# Designing a Minibinder Against a Bacterial Histidine Kinase

How does a small protein grip the side of a helix? This site on a bacterial histidine kinase presents a long strip of greasy side chains, interspersed with polar and charged ones, beside a patch of strand and loop. A partner has to shield the greasy surface from water while accommodating its polar neighbours.

Target sequence: MGRILAVDDEPDMLTLIKMIVEGYSDHQVTTTNNPMEVAELLTKERFDLIITDLKMPGMDGMELLELVKKYENDSLVLMLTAFGSMASAEEAVAKGAFDYISKPFRKEQLLLAIDKAMRWREMALQIKELQGKLEKE

Starting binder, a two-helix minibinder of 68 residues: RDEIRRELRSAIRKARRLQREMMRELRRPHREGRSEYREANIRTSAFFRKLRRLIIKAIRLLRELRRA

Folding the sequences together gives this model.
């Protein structure tokens, strides 16, 4: 069971994401429609995956990506992007976002992207742990 | 013992290389509904299978090293 933070200024999108993810997986979704709250949320709990809209009033997804990287908690970032923002989504991936999904998306696209991110993260943590254990031998 | 440690180090390096290769595949441009998108998903699944086998091998080698 993974912990997911969904950030999008459109409440209907947050409801959709939460319904899809919690209905079809064991992951737990926390939502916020105010990206300015994310810094506080990251101090209060750890999230395995952060799903964020790329274009939002106040703080965009690129700023959220940089914020998440500061916490060094191995959280992955998945970008949601509208058609006109594809170049920015590719820049986000180049700067460390795990992947992006174009809106509108199908349920299966979202679930697959989350599954890939969670499996990637699990394996990355296993490799890090193995490396640390080898160095202590 | 040194042979087991060497094999473990090699397995970890291979796993890290596969992770980097998978990230490059994920960063290739995707278009919704195109065969390139579906082909990238198939290749990602193959990377996950290879990576899992290497992680399992590394876990077994670590157990052997600790028993020695």
């Amino acid at each position: 069971m993974g912990r997911i933070l969904a950030v999008d200024d459109e409440p209907d999108m947050l409801t959709l994401i939460k319904m899809i993810v919690e209905g079809y997986s064991d992951h737990q979704v926390t939502t916020t429609n105010n990206p300015m709250e994310v810094a506080e949320l990251l101090t209060k709990e750890r999230f395995d995956l952060i799903i964020t809209d790329l274009k939002m009033p106040g703080m965009d997804g690129m700023e959220l990506l940089e914020l998440v990287k500061k916490y060094e908690n191995d959280s992955l970032v998945l970008m949601l992007t509208a058609f006109g923002s594809m170049a920015s989504a590719e820049e986000a991936v180049a700067k460390g976002a795990f992947d992006y999904i174009s809106k509108p998306f199908r349920k299966e696209q979202l679930l697959l992207a989350i599954d890939k991110a969670m499996r990637w993260r699990e394996m990355a943590l296993q490799i890090k742990e193995l490396q640390g254990k080898l160095e202590k031998e | 013992r040194d042979e087991i440690r060497r094999e473990l180090r090699s397995a970890i390096r291979k796993a890290r290389r596969l992770q980097r290769e998978m990230m490059r595949e994920l960063r290739r441009p995707h278009r919704e509904g195109r065969s390139e998108y579906r082909e990238a998903n198939i290749r990602t699944s193959a990377f996950f299978r290879k990576l899992r086998r290497l992680i399992i091998k590394a876990i077994r080698l670590l157990r052997e090293l600790r028993r020695a």

Every structure and binding outcome here is a computational prediction, with no assay behind it. Each mutant is compared with the working design, the best binder so far, and its substitutions carry forward only if it improves on that design. All substitutions are in the binder, and residues numbered 93 and above belong to the target.

## The binder's two helices

Q: Would you expect Ala15Val to destabilise the binder–target complex?

A: Yes, the complex is predicted to be greatly destabilised. Ala15, on the binder's first helix, rests against target Ile127, whereas the valine mutant finds no reliable binding arrangement. Space here is probably too tight for a side chain that branches so near the backbone.

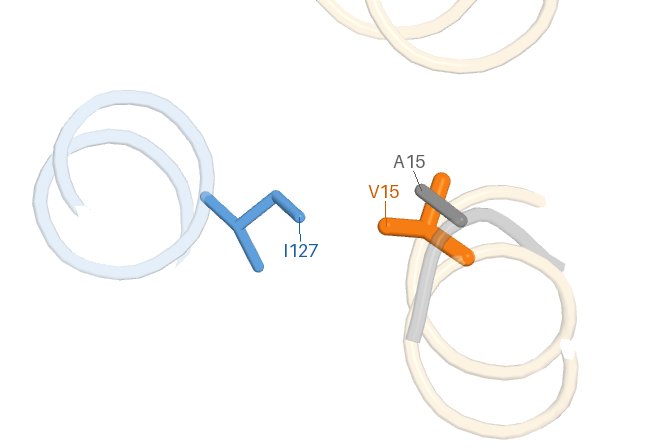
Ala15Val beside target Ile127, with the old side chain in gray, the new one in orange and target residues in blue. In every panel, a dashed line is a polar contact in that particular model; the text goes by what most predictions agree on, which may be fewer bonds.

Q: Is Ser35Glu expected to increase the affinity of the binder for the target?

A: No; essentially no change is expected. Neither serine nor glutamate at this second-helix position makes lasting contact with the target. Binder Tyr37 picks up target Gln109, to no evident benefit.

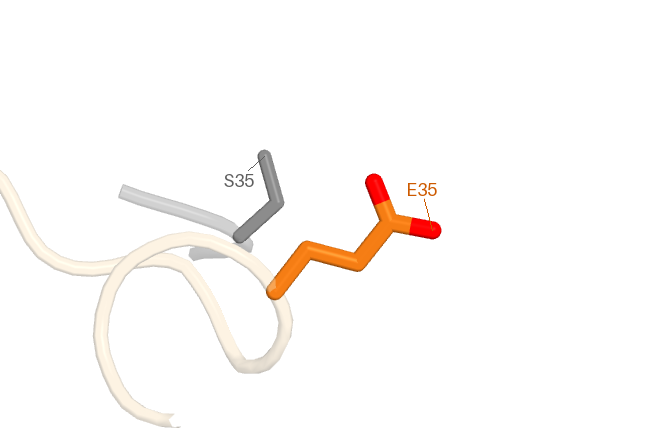
Ser35Glu, with the old binder overlaid on the new pose and no target residue near enough to draw.

Q: Arg5Lys/Leu26Ile: keep or toss, binding-wise?

A: Keep; predicted binding improves, and both substitutions enter the working design. Lys5 preserves the hydrogen bond to the backbone of target Glu137 and adds contact with Leu134. Farther along the first helix, Ile26 retains Phe98 and also reaches Asp99.

Elsewhere, binder His30 hydrogen-bonds to Asp99, Tyr37 meets Gln109 and Asn41 meets Leu112, although Arg16 stops packing against Gln131. The broader footprint may explain the gain, but neither substitution can be credited alone.

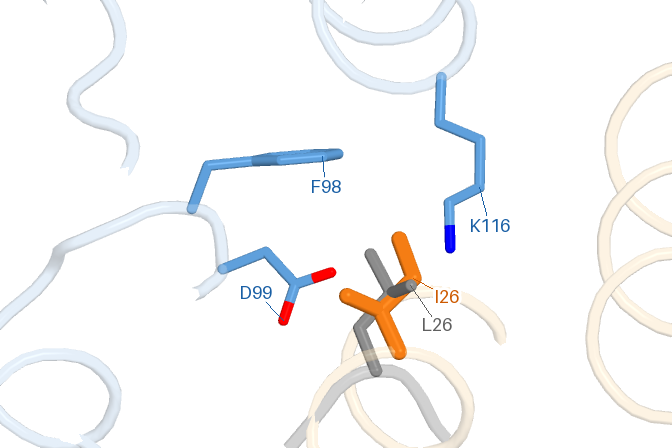
Leu26Ile with target Phe98, Asp99 and Lys116.

Q: Would you expect Ile12Val/Ile26Leu/Ala58Val to destabilise the complex?

A: Yes, severe destabilisation is predicted. The binder shifts: position 12 lets go of target Leu130, Gln131 and Leu134, position 26 leaves Phe98 and Asp99, and Lys5, Arg16 and Met22 lose contacts too. Where Ala58 grazes Leu130, Val58 leans on Ile127. Lost bulk on one helix and added bulk on the other may together unseat the binder.

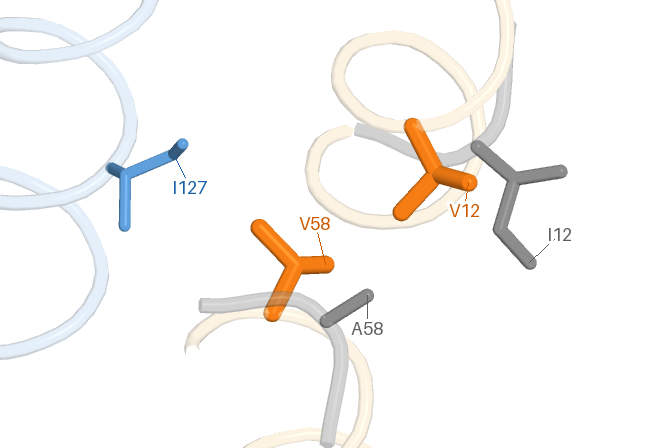
Ile12Val and Ala58Val with target Ile127, the old binder overlaid on the new pose.

## Around target Trp120

Q: Is Phe48Ala expected to increase affinity?

A: No; affinity is expected to stay about level. Phe48, on the second helix, lies across target Lys116, Arg119, Trp120 and Met123, while alanine only brushes Arg119 and Met123. Tyr37 also loses Gln109. New contacts may compensate: Ile26 with Lys116, Ala58 with Leu130, and a hydrogen bond from His30 to the backbone of Tyr100.

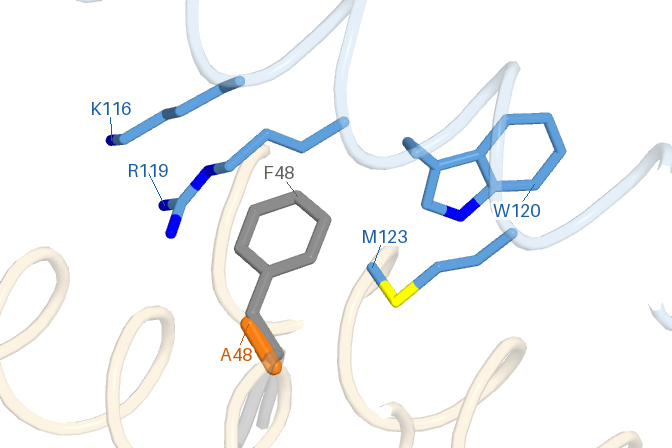
Phe48Ala facing target Lys116, Arg119, Trp120 and Met123.

Q: Gln19Glu/Ile26Leu: keep or toss?

A: Toss; computed binding worsens. Glu19, midway along the first helix, still meets target Trp120 and Ala124 but loses Ile127, and Leu26 keeps Phe98 but loses Asp99. Drawing a charge out of water into greasy surroundings is plausibly costly, though either substitution could be responsible.

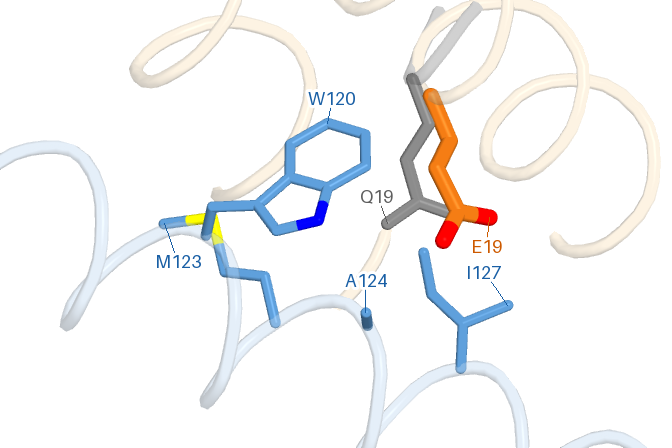
Gln19Glu among target Trp120, Met123, Ala124 and Ile127.

## Along the binder's first helix

Q: Would you expect Leu8Gln to destabilise the complex?

A: Yes, the modelled complex is far less stable. Both side chains touch target Leu134, so the contact alone does not explain the loss. Chemistry may: two leucines shelter each other from water, whereas glutamine brings an amide that leucine's side chain cannot hydrogen-bond with.

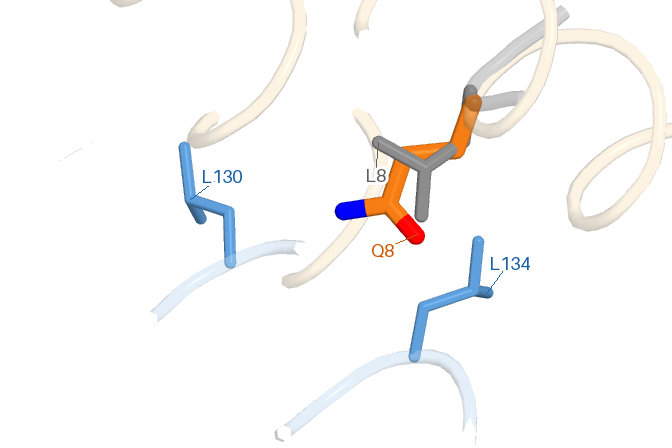
Leu8Gln near target Leu130 and Leu134.

Q: Is Arg27Phe expected to increase affinity?

A: No; little change is expected. Arg27 touches target Val93, and phenylalanine extends that contact to Ala97 and Phe98 in the loop. Covering more of this edge apparently brings no net reward, so arginine stays.

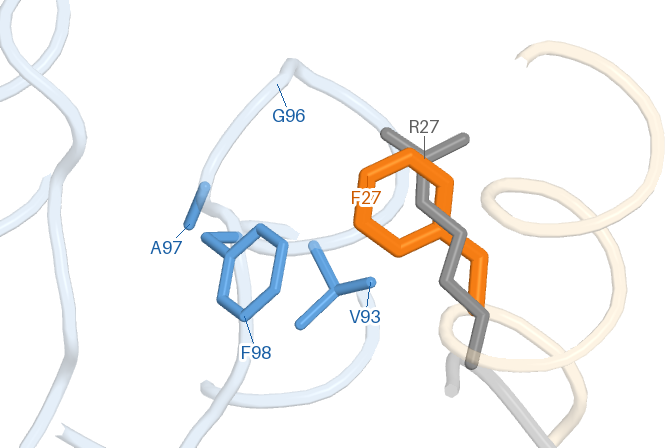
Arg27Phe beside target Val93, Gly96, Ala97 and Phe98.

Q: Ile12Asp/Arg16Trp/Met22Leu: keep or toss?

A: Toss; predicted binding falls sharply. Asp12 loses target Leu130, Trp16 gives up Ile127 and the hydrogen bond to Gln131, and Leu22 stays against Trp120. Binder Lys5, Arg9 and Ile59 also shed contacts. A carboxylate beside the target's leucines is a reasonable suspect, but this mutant does not isolate it.

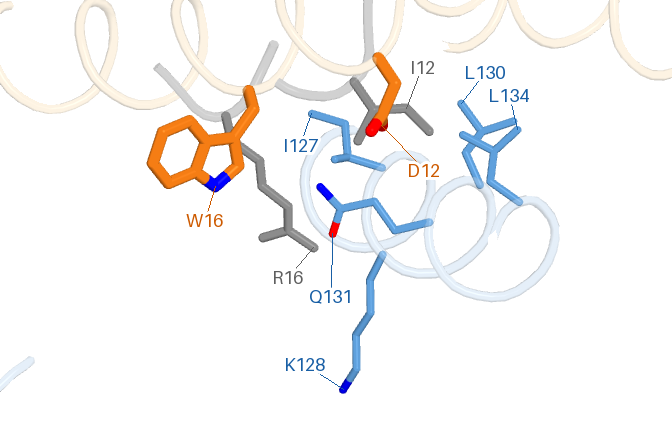
Ile12Asp and Arg16Trp with target Ile127, Leu130, Gln131 and Leu134.

Q: Would you expect Gln19Leu to destabilise the complex?

A: No, the complex is predicted to be stabilised, and Leu19 joins the working design. It keeps glutamine's contacts with target Trp120, Ala124 and Ile127 and adds a backbone hydrogen bond to Trp120, while Ile26 reaches Lys116. Leucine probably suits these largely nonpolar neighbours because it has no side-chain amide to strip of water.

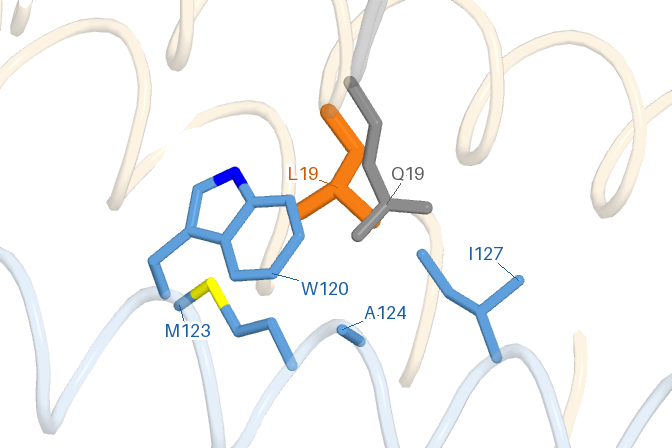
Gln19Leu among target Trp120, Met123, Ala124 and Ile127.

## Toward the end of the target helix

Q: Is Thr44Ile/Leu65Asn expected to increase affinity?

A: No; a decrease is expected. Thr44 and Leu65, well apart on the second helix, touch target Lys116 and Glu137 respectively. The mutant sits differently, with Ile44 lacking a stable partner and Asn65 against Leu134. Either substitution could drive the rearrangement.

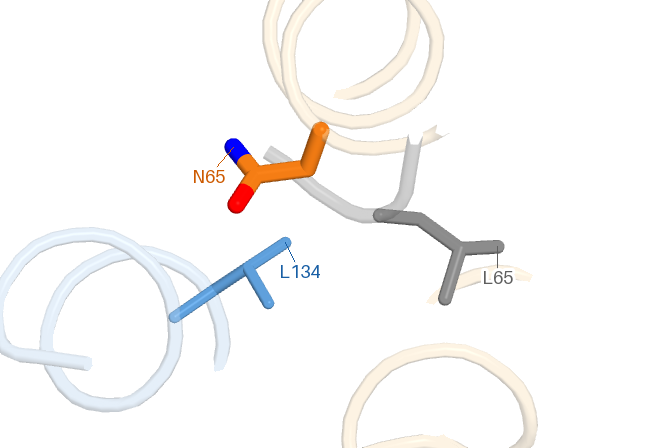
Leu65Asn with target Leu134, the old binder overlaid on the new pose.

Q: Lys5Arg/Arg16Asn: keep or toss?

A: Either. Predicted binding is about the same, so the working design stands. Arg5 only skims target Leu134 and Glu137, Asn16 only skims Ile127, and the hydrogen bonds to Glu137 and Gln131 disappear. Those bonds may be worth little because water can replace them.

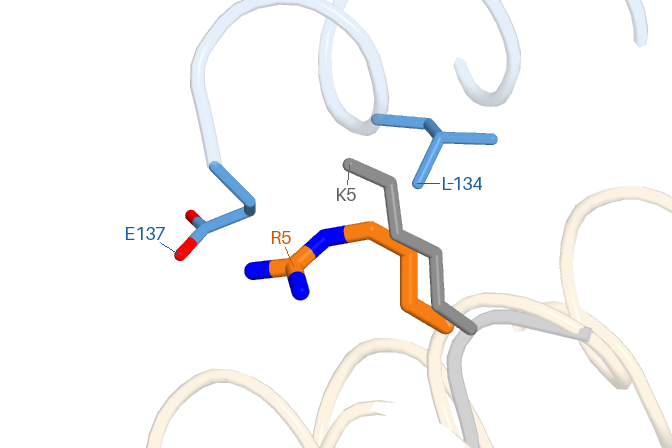
Lys5Arg beside target Leu134 and Glu137.

Q: Would you expect Ile12Val/Arg16Glu to destabilise the complex?

A: No, computed stability stays much the same. Val12 keeps target Gln131 but loses Leu130 and Leu134, while Glu16 hydrogen-bonds to Gln131 but leaves Ile127. Perhaps in compensation, Ile26 meets Asp99 and Arg27 hydrogen-bonds to the backbone of Gly96. Valine is thus tolerable in this setting, which suggests it does not by itself explain the earlier loss with Ile12Val/Ile26Leu/Ala58Val.

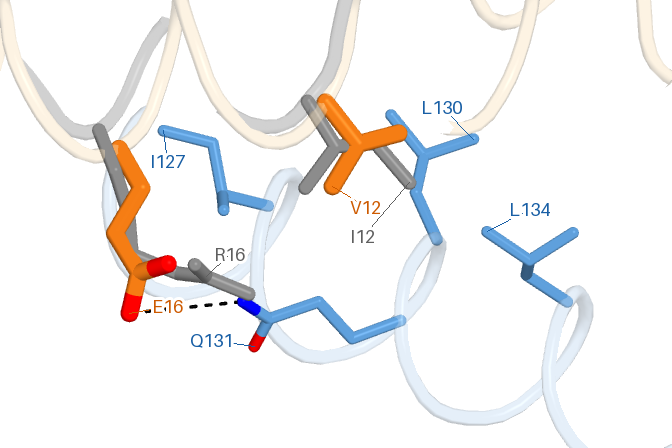
Ile12Val and Arg16Glu with target Ile127, Leu130, Gln131 and Leu134.

## Around target Phe98, Arg119 and Trp120

Q: Is Met23Ala expected to increase affinity?

A: No; no real change is expected. Met23, on the first helix, spans target Phe98 and Trp120, whereas alanine touches only Trp120. The longer reach seems dispensable, but without a gain the working design keeps methionine.

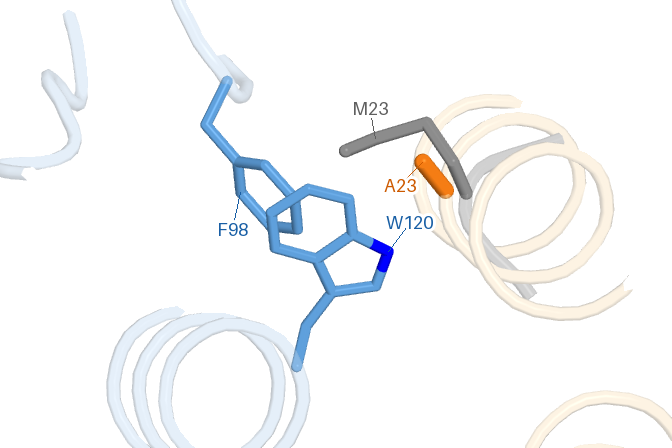
Met23Ala beside target Phe98 and Trp120.

Q: Met23Ala/Ser45Glu/Leu51Ile: keep or toss?

A: Keep; modelled binding improves, and all three enter the working design. Ala23 again retains only Trp120. On the second helix, Glu45 forms a salt bridge with target Arg119 where serine has no steady partner, and Ile51 takes over leucine's contact with Met123. Binder Ile26 gains Asp99, and Arg27 gains Phe98.

Since Met23Ala alone is neutral, the new charge pair is an attractive explanation, although Ile51 or the combination may matter too.

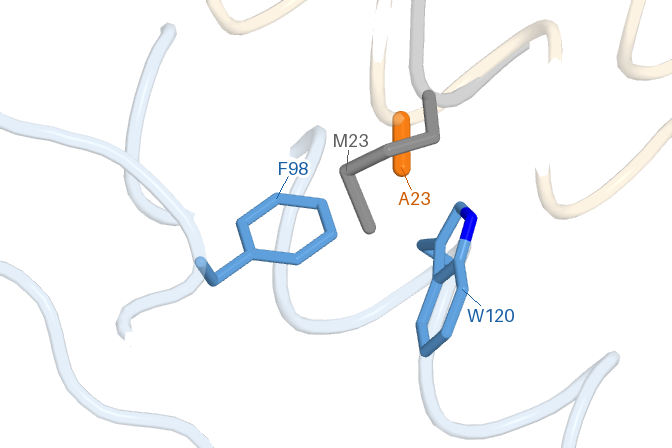
The Met23Ala substitution of this mutant, with target Phe98 and Trp120.

Q: Would you expect Ala23Leu/Glu45Ala/Leu65Pro to destabilise the complex?

A: Yes, a large loss of stability is predicted. The binder docks differently, and the three positions lose their respective partners, target Trp120, Arg119 and Glu137. Alanine cannot form the salt bridge, and proline tends to disrupt helices, so several causes may be acting together.

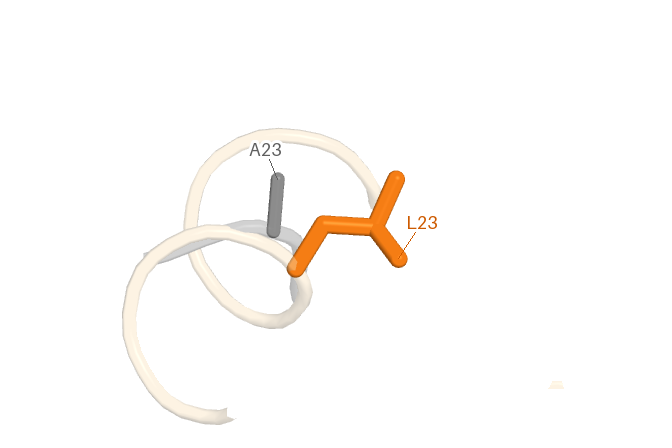
Ala23Leu, with the old binder overlaid on the new pose and no target residue near enough to draw.

Q: Is Ala15Met/Ile26Val/Phe48Arg expected to increase affinity?

A: No; a decrease is expected. Met15 still touches target Ile127, the shorter Val26 loses Asp99, and Arg48 keeps Arg119 and Met123 but brings two positive charges close together. Binder Ile12 and Arg27 lose contacts, while Met22 and Ala58 gain some. Crowding at 15, reduced reach at 26 and repulsion from Arg119 are all plausible contributors.

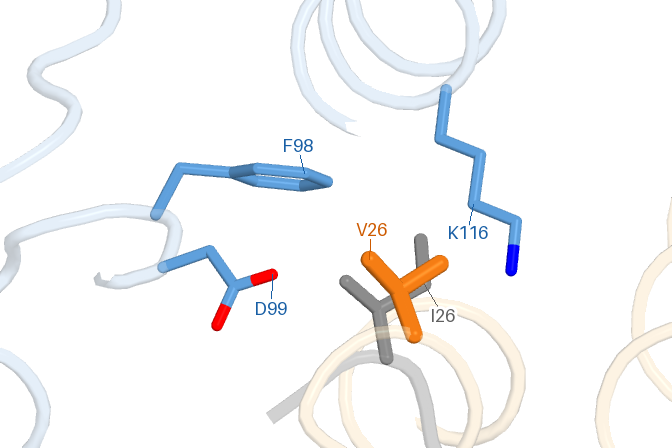
Ile26Val with target Phe98, Asp99 and Lys116.

## Around target Ile127

Q: Leu19Met: keep or toss?

A: Either. Predicted binding hardly moves, so leucine stays. In the working design, Leu19 lies against target Trp120, Met123 and Ala124. Methionine preserves these contacts and the backbone hydrogen bond, and also reaches Ile127. Nonpolar character seems to matter more here than exact shape.

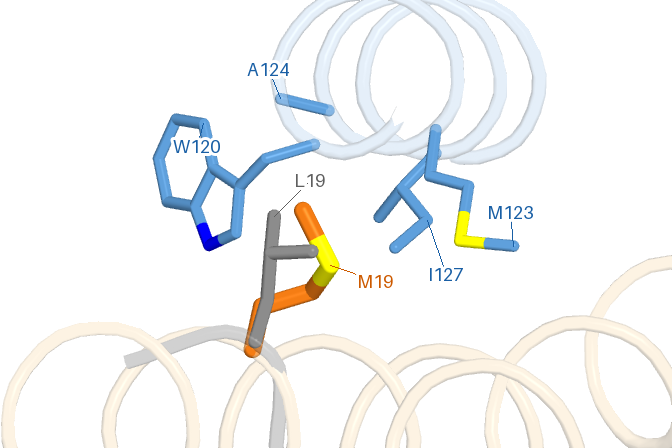
Leu19Met among target Trp120, Met123, Ala124 and Ile127.

Q: Would you expect Arg16Gln to destabilise the complex?

A: No, stability is predicted to stay about the same. Gln16 remains against target Ile127 but loses the hydrogen bond to Gln131, and Arg27 loses its bond to the backbone of Ala97. As with asparagine and glutamate, replacing this arginine appears to cost little.

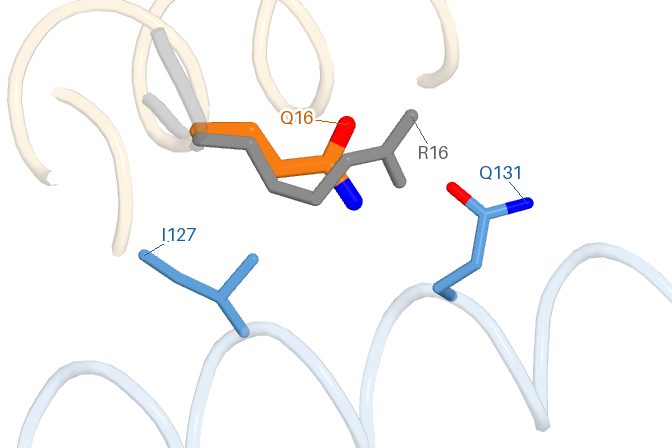
Arg16Gln beside target Ile127 and Gln131.

## The whole interface

The best design overall carries Arg5Lys/Gln19Leu/Met23Ala/Leu26Ile/Ser45Glu/Leu51Ile. It is predicted to bind far better than the starting design, and its interface is modelled with confidence.

Final sequence: RDEIKRELRSAIRKARRLLREMAREIRRPHREGRSEYREANIRTEAFFRKIRRLIIKAIRLLRELRRA

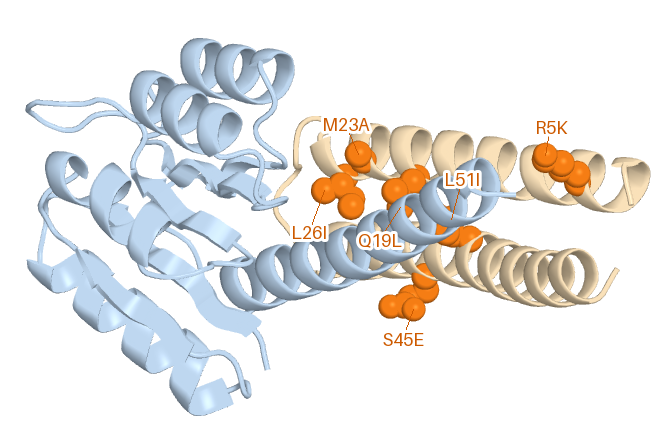
The final complex, with the target in pale blue, the binder in pale orange and side chains that differ from the start as orange spheres.

So what does this target want from a binder? The predictions favor a fitted nonpolar stripe along the first helix: leucine at 8 against target Leu134, an aliphatic side chain at 12, a small alanine at 15 against Ile127, and leucine or methionine at 19 beside Trp120. Positions 8, 15 and 19 have the clearest support, from single substitutions. On the second helix, Ile51, Ile55 and Ile59 cover target Met123, Ile127 and Leu130, though their individual worth is untested.

The predictions also favor isoleucine at 26, beside target Phe98 and Asp99, and glutamate at 45, opposite Arg119, with the caution that both arrive alongside other substitutions. Positions 5, 16, 23, 27 and 35 allow some variety, and 48 accepts alanine.

They disfavor glutamine at 8 and valine at 15. Less certainly, the combined mutants argue against acidic residues at 12 or 19, added bulk at 58, a positive charge at 48, and asparagine or proline at 65. Across these mutants, matching a side chain's size and polarity to its neighbours is a better guide to predicted binding than simply adding contacts.